Target, a DUF982 domain-containing protein from Rhizobiaceae: MAPLFFDRAAYVRRTSSIEEIACLEEVFDFLDEWPEERRDLAYDTLHAACRKAANGSFPLEAIRRNFELFAKRAGLLVEIESVPRFGPRDRNRTVGN

Starting design, a helical minibinder of 82 residues: SDEELARRIIELLERLLRELRRLVREYRRAGGGRRGDELRERVEEAADELFMLAYTLRYLSTDPELWRRAAELVREAEAAVA

Modelled complex:
């Protein structure tokens, strides 16, 4: 069974690196590592959505966005979109930082 | 259960809408600049979270009352940020 890949990856901060989350399996791995004491309503909601996506009943790209919002609230999201939208190089720039 | 989660999400949507309205008022009072830009980002974040949770609720519940309430909250959020 092939992994369910997103159209574009999400990026999160780790202690000394930036990690790419590109598919549903990697979101589940991220959630499995999440501390039990921090598993609140937002965690439960994302996890439930992921289970439905695994069954084909929740849109995969909505998982990426749901995950990005979860990571952003936790202060872990790396946001490429913070570059101004009419900046001509923001979509085509894949330079780190 | 998914239905109980959906009911809890409604309560969260209501809290997010109140927070969103507060942030919009602060944004409008700030008058631009760095503070205004920071508040605009927080407004966008609160709205995005509200919209995504309401979207996700549609897949957790088949209760038309919960769907109607979520849709109402989305419309109010859209009006607040317009």
């Amino acid at each position: 069974m092939a992994p369910l890949f997103f159209d574009r990856a999400a990026y999160v901060r780790r202690t000394s690196s930036i990690e790419e989350i590109a598919c549903l399996e990697e979101v589940f791995d991220f959630l499995d590592e999440w501390p039990e004491e921090r598993r609140d309503l937002a965690y439960d909601t994302l996890h439930a959505a992921c289970r439905k996506a695994a069954n084909g009943s929740f849109p995969l790209e909505a998982i990426r966005r749901n995950f990005e919002l979860f990571a952003k609230r936790a202060g872990l999201l790396v946001e490429i979109e913070s570059v101004p939208r009419f900046g001509p190089r923001d979509r085509n720039r894949t330079v780190g930082n | 259960s998914d239905e109980e989660l959906a009911r809890r999400i409604i309560e969260l949507l209501e809290r997010l809408l109140r927070e969103l309205r507060r942030l919009v008022r602060e944004y409008r009072r700030a008058g631009g600049g760095r503070r205004g830009d920071e508040l605009r980002e927080r407004v966008e974040e609160a709205a995005d979270e509200l919209f995504m949770l309401a979207y996700t609720l549609r897949y957790l519940s088949t209760d038309p009352e919960l769907w109607r309430r979520a849709a109402e909250l989305v419309r109010e959020a859209e009006a607040a940020v317009a």

The site is mostly helical. The target offers nonpolar surface at L41, T45 and L69 and at the loop residues F58 and P59, with the polar N66 among them and the basic R51, K52, R65, K72 and R73 around them. The binder meets it with its first two helices. All structures and binding outcomes here come from computation, not experiment. Each mutant is made from, and compared with, the best design so far, called the incumbent.

What does Y55W, a larger aromatic ring in the binder's second helix, do to binding?

Prediction: The substitution is expected to diminish binding sharply. Tyrosine rests on the target's F58 and A62, and tryptophan keeps both while adding P59. However, the binder's neighboring T56 loses its hydrogen bond to target N66, so the extra bulk may disturb a more valuable contact.

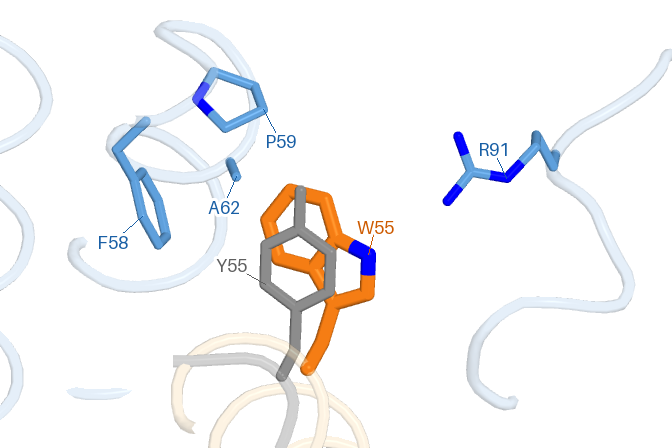
Y55W beside target F58, P59 and A62, with the old side chain in gray, the new one in orange and target residues in blue. Dashes in these pictures mark polar contacts in a single prediction; the text counts only contacts that most of the models share.

How does a mutant combining L5M, M52W and L53R fare?

Prediction: It is predicted to diminish binding greatly. Binder M5 adds target T45 to the leucine's contacts, but W52 trades target N66 and L69 for A62. Binder R53 leaves target T45 for A42 and brings a positive charge near target R73. Repulsion and lost packing are both plausible causes, and this mutant cannot separate them.

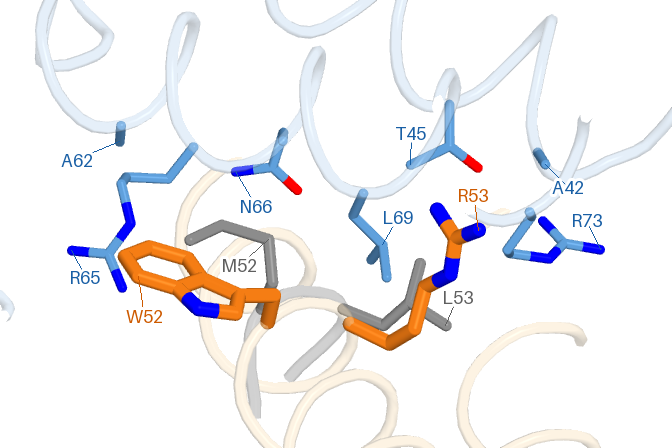
M52W and L53R among target A42, T45, A62, N66, L69 and R73.

What happens when T56F puts a ring in place of a small polar side chain?

Prediction: Modelled binding diminishes steeply. Threonine sits against target T45 and F58 and hydrogen-bonds to N66. Phenylalanine also reaches target A48, A49 and K52 but cannot make that bond, and binder L5 comes away from target L41 and D44. A residue can touch more of the target while the binder as a whole fits less well.

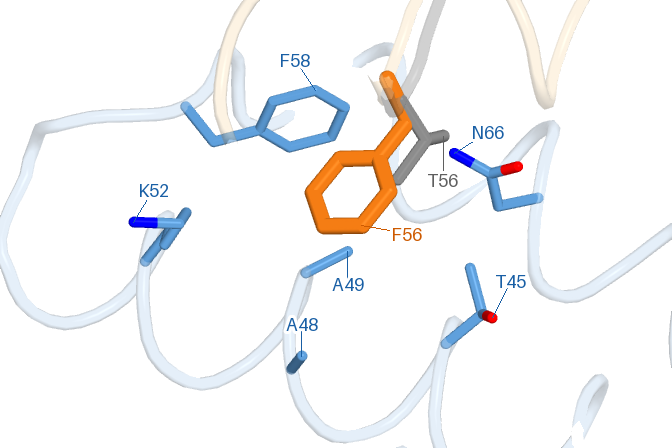
T56F with target T45, A48, A49, K52, F58 and N66.

And T56S, at the same position?

Prediction: Serine is predicted to diminish binding. It keeps the hydrogen bond to target N66 and the contact with F58, but no longer meets T45, and binder D2 loses its salt bridge to target R51. Threonine's methyl group therefore seems to matter alongside its hydroxyl.

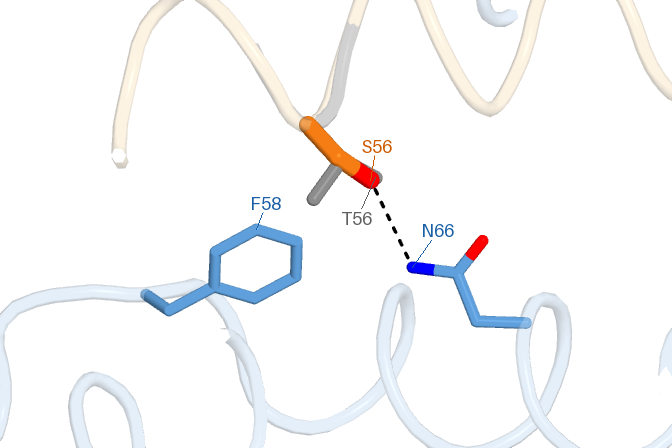
T56S near target F58 and N66, with the incumbent laid onto the mutant's pose.

What comes of placing aromatics along the first helix, with D2W, R8F and L12Y?

Prediction: Together they are expected to diminish binding severely. In the incumbent, D2 pairs with target R51 and K52, while R8 and L12 lie against target L41. The mutant cannot be placed reliably on the target, so there are no new contacts to explain the result.

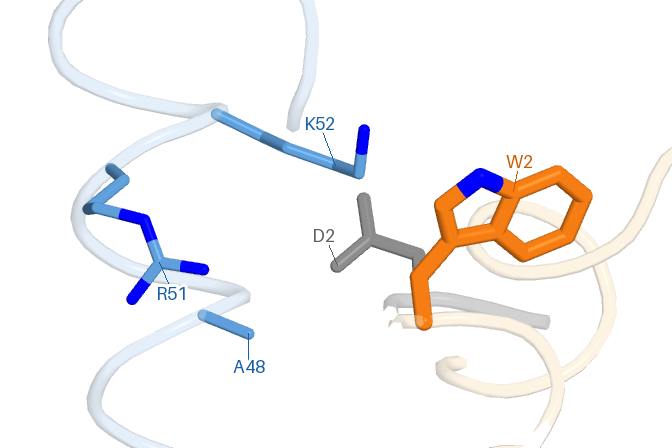
D2W near target A48, R51 and K52, with the mutant laid onto the incumbent's pose.

Does removing a charge from the second helix with E45V matter?

Prediction: Computed binding is about unchanged, and the starting design remains the incumbent. Valine still touches target K72 but gives up the glutamate's salt bridge to it. Binder E41 now pairs with that lysine, which may make up the difference.

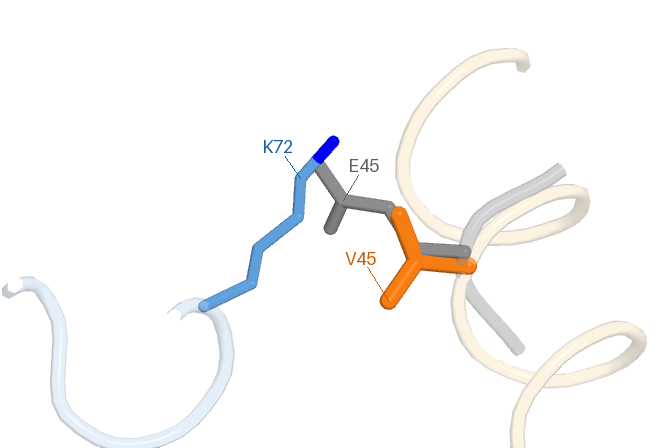
E45V beside target K72.

What about R40A, earlier in the same helix?

Prediction: R40A is predicted to boost binding, and this mutant becomes the incumbent. The arginine has no lasting contact with the target, and alanine only grazes target F86, while binder D48 gains packing against target L69. These contacts explain little. Removing a long, positive side chain may let the helix settle better against a largely basic surface.

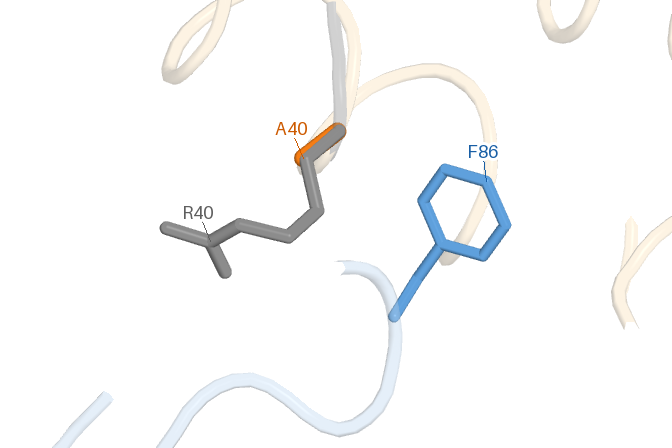
R40A near target F86, with the earlier binder laid onto the mutant's pose.

With A40 carried forward, what do E41R, D48E and V81L do?

Prediction: They diminish modelled binding. Binder D48 forms salt bridges with target R65 and R85 and leans on L69, whereas the longer E48 merely brushes R65 and L69. In the third helix, L81 lacks valine's contact with target F86. Binder R41 removes an acid from near target E79 but finds no steady partner. The lost bridges may contribute, though no substitution is isolated.

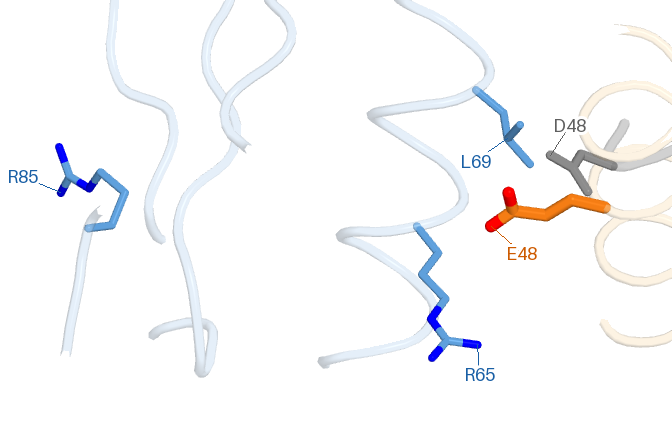
D48E with target R65, L69 and R85.

How is binding affected by A40L, E45D and L60K?

Prediction: The combination is predicted to diminish it drastically. No trustworthy pose emerges, so only the old contacts are known: binder A40 skims target F86, E45 pairs with target K72, and L60 rests on target K52. Facing that lysine with another could be repulsive, but this remains a guess.

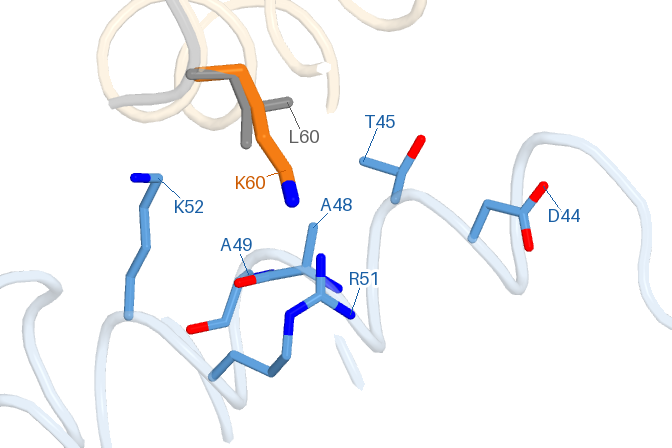
L60K near target A48, R51 and K52, with the mutant laid onto the incumbent's pose.

What if Y59Q exchanges a ring for a flexible amide?

Prediction: Expected binding diminishes greatly. In the incumbent, Y59 covers target F58 and P59 and has a backbone hydrogen bond with K52. Glutamine retains only F58, and binder D48 and M52 both lose hold of target R65. A broad, flat ring probably suits the target's loop better than a thin polar chain.

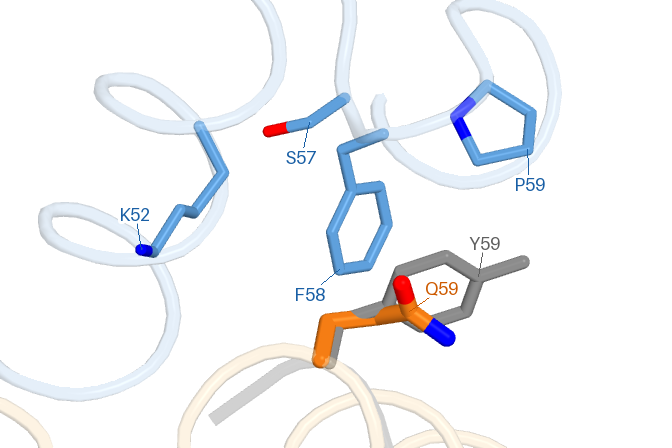
Y59Q against target K52, S57, F58 and P59.

Does V81I, adding one carbon in the third helix, make a difference?

Prediction: Binding is modelled as much the same, and the incumbent stays. Valine touches target F86, while isoleucine makes no persistent contact, which suggests that this bit of packing contributes little.

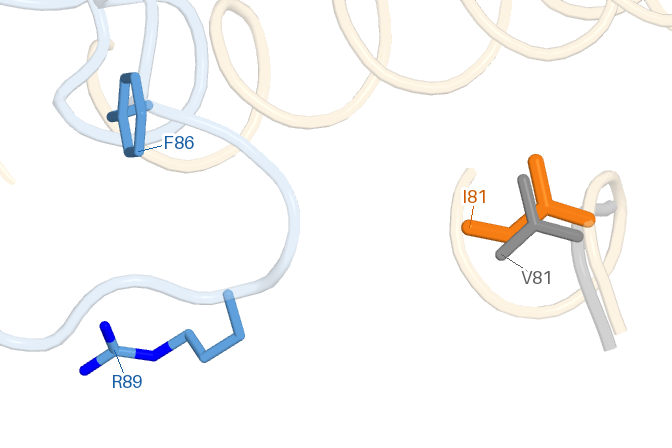
V81I with target F86 and R89.

What is the effect of L5W in the first helix?

Prediction: Tryptophan is predicted to diminish binding strongly. Leucine fits against target L41 and D44, but the larger ring only skims L41 and T45. Binder D2 also loses its salt bridges to target R51 and K52, as though the ring displaces the start of the helix.

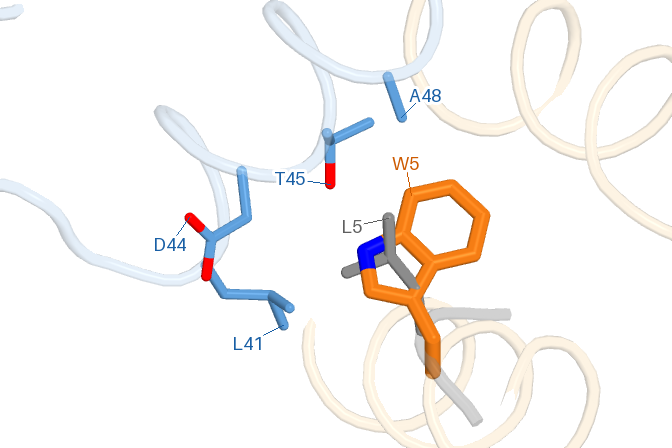
L5W beside target L41, D44, T45 and A48.

Where do V43G, E44L and L53I take the design?

Prediction: Computed binding is diminished. Binder V43 touches target F86, and E44 hydrogen-bonds to the backbone of target R85, but neither replacement holds a contact. Binder I53 scarcely reaches target T45, against which leucine packs. Glycine also tends to destabilize helices, so several causes are possible.

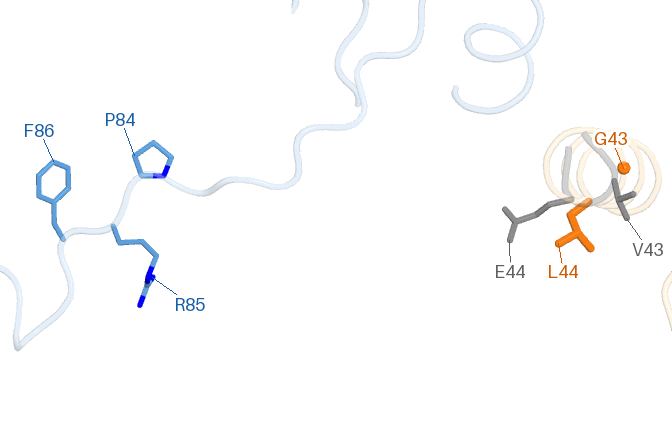
E44L and V43G near target P84, R85 and F86.

Suppose D48F replaces an acid with an aromatic. What follows?

Prediction: The change is expected to diminish binding by a wide margin. Phenylalanine lies against target R65 and L69 but cannot form aspartate's salt bridges to R65 and R85. Binder L53 and Y55 also slip off target T45 and A62, respectively. A short acid appears to suit this basic patch better than nonpolar bulk.

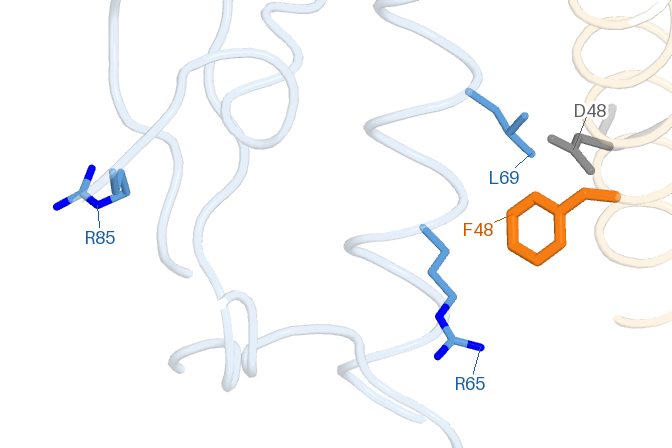
D48F among target R65, L69 and R85.

How do T56I, L57F and V81A behave together?

Prediction: Predicted binding diminishes sharply, and the mutant's placement is too uncertain to read contacts from. In the incumbent, L57 has no stable target contact and V81 touches target F86. Isoleucine cannot supply the hydrogen bond from binder T56 to target N66. That loss fits the result for T56F, though the other substitutions may share the blame.

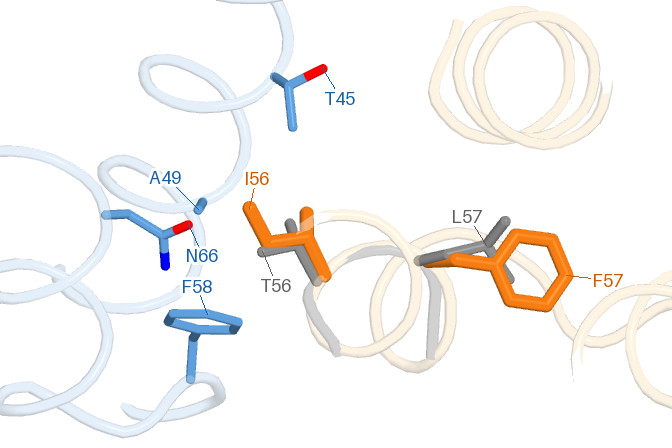
T56I and L57F near target T45, A49, F58 and N66, with the mutant laid onto the incumbent's pose.

What results from L12E, E45D and L53Y?

Prediction: This mutant is predicted to boost binding and takes over as the incumbent. Where binder L53 meets only target T45, tyrosine spans L41 and T45 and hydrogen-bonds to the backbone of A42. Binder E12 still touches target L41, and D45 keeps the salt bridge to target K72. Some packing by binder L5, I9 and M52 is lost. The tyrosine is a likely contributor, but all three substitutions arrive, and are carried forward, together.

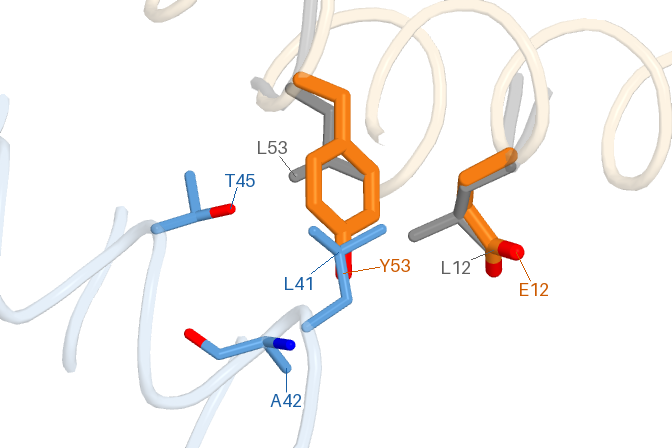
L53Y and L12E with target L41, A42 and T45.

What does the shorter, polar side chain of M52N do?

Prediction: It leaves modelled binding roughly level and is not kept. Asparagine contacts target N66 and L69, as methionine does. Binder D48 loses its packing on target L69 and Y59 its contact with target S57, apparently at little cost.

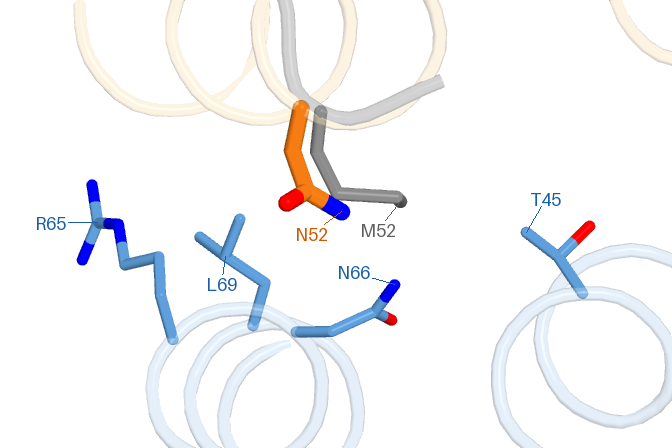
M52N beside target T45, R65, N66 and L69.

How does Y53I compare with the incumbent?

Prediction: Isoleucine is expected to diminish binding. It makes only glancing contact with target T45, giving up tyrosine's packing on L41 and its hydrogen bond to the A42 backbone, although binder M52 regains target R65. This single substitution shows a preference for tyrosine over isoleucine, probably for its reach and its hydroxyl.

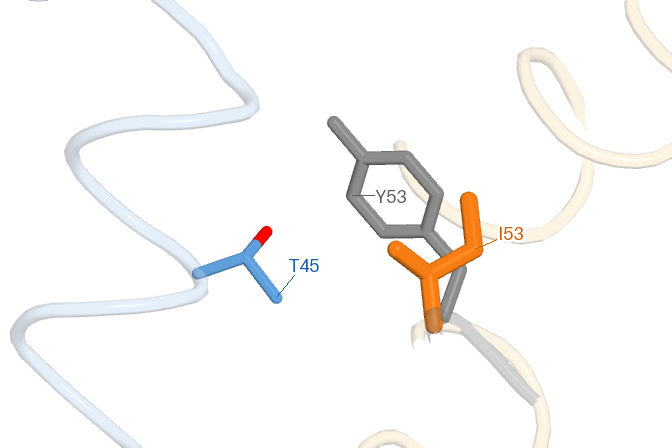
Y53I near target T45, with the incumbent laid onto the mutant's pose.

What happens when E41R, D45N and E49R replace three acids in the second helix?

Prediction: Computed binding holds about steady, so the incumbent is retained. Binder E41 only brushes target K72, whereas R41 touches target P84 and hydrogen-bonds to the backbone of S82. Binder N45 turns the salt bridge with target K72 into a hydrogen bond. Binder R49 lies against target R73, which E49 hardly reaches, but brings like charges together. Gains and losses may cancel.

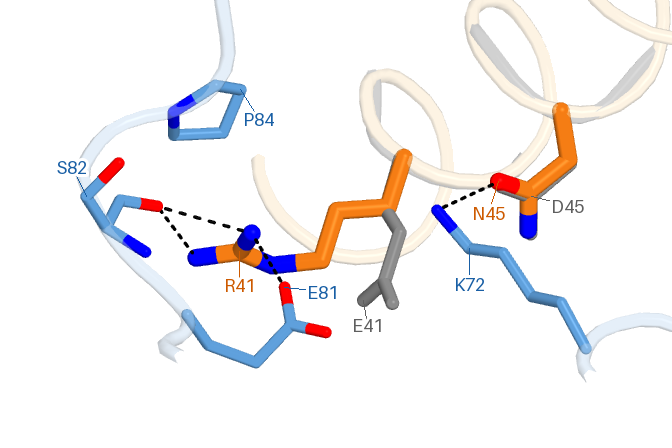
E41R and D45N near target K72, S82 and P84, with the incumbent laid onto the mutant's pose.

The best design overall carries L12E, R40A, E45D and L53Y, which together are predicted to boost binding greatly over the start, and its interface is modelled with confidence.

Its sequence: SDEELARRIIEELERLLRELRRLVREYRRAGGGRRGDELAERVEDAADELFMYAYTLRYLSTDPELWRRAAELVREAEAAVA

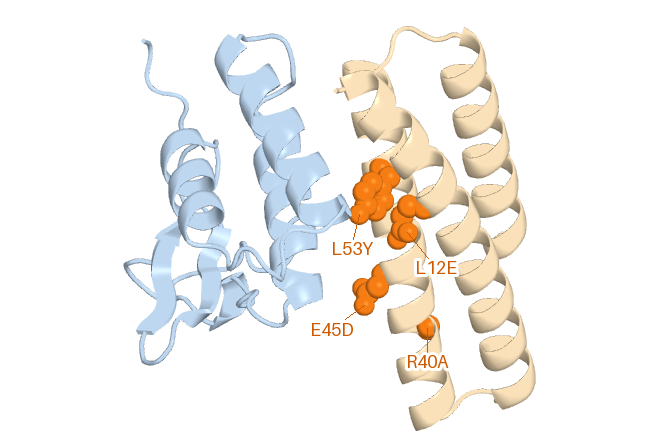
The whole final complex, with the target in pale blue, the binder in pale orange and the side chains of L12E, R40A, E45D and L53Y as orange spheres.

What, then, does this target want from a binder? The predictions favor an interface carried by the second helix. At binder position 53, they favor a tyrosine that covers target L41 and T45 and bonds to the A42 backbone. At 56 they favor threonine, which both packs on target T45 and bonds to N66. Tyrosines at 55 and 59 suit the target's loop around F58, and aspartate at 48 suits target R65. The first helix adds support through D2, paired with target K52, and L5, against target D44. At binder position 40, alanine is preferred to arginine.

The predictions leave some freedom at binder positions 45 and 81, and accept asparagine at 52. They argue against tryptophan at 5 or 55, phenylalanine at 48 or 56, serine at 56 and glutamine at 59. On this surface, they favor a larger side chain where it adds contacts while leaving the neighboring hydrogen bonds and salt bridges in place.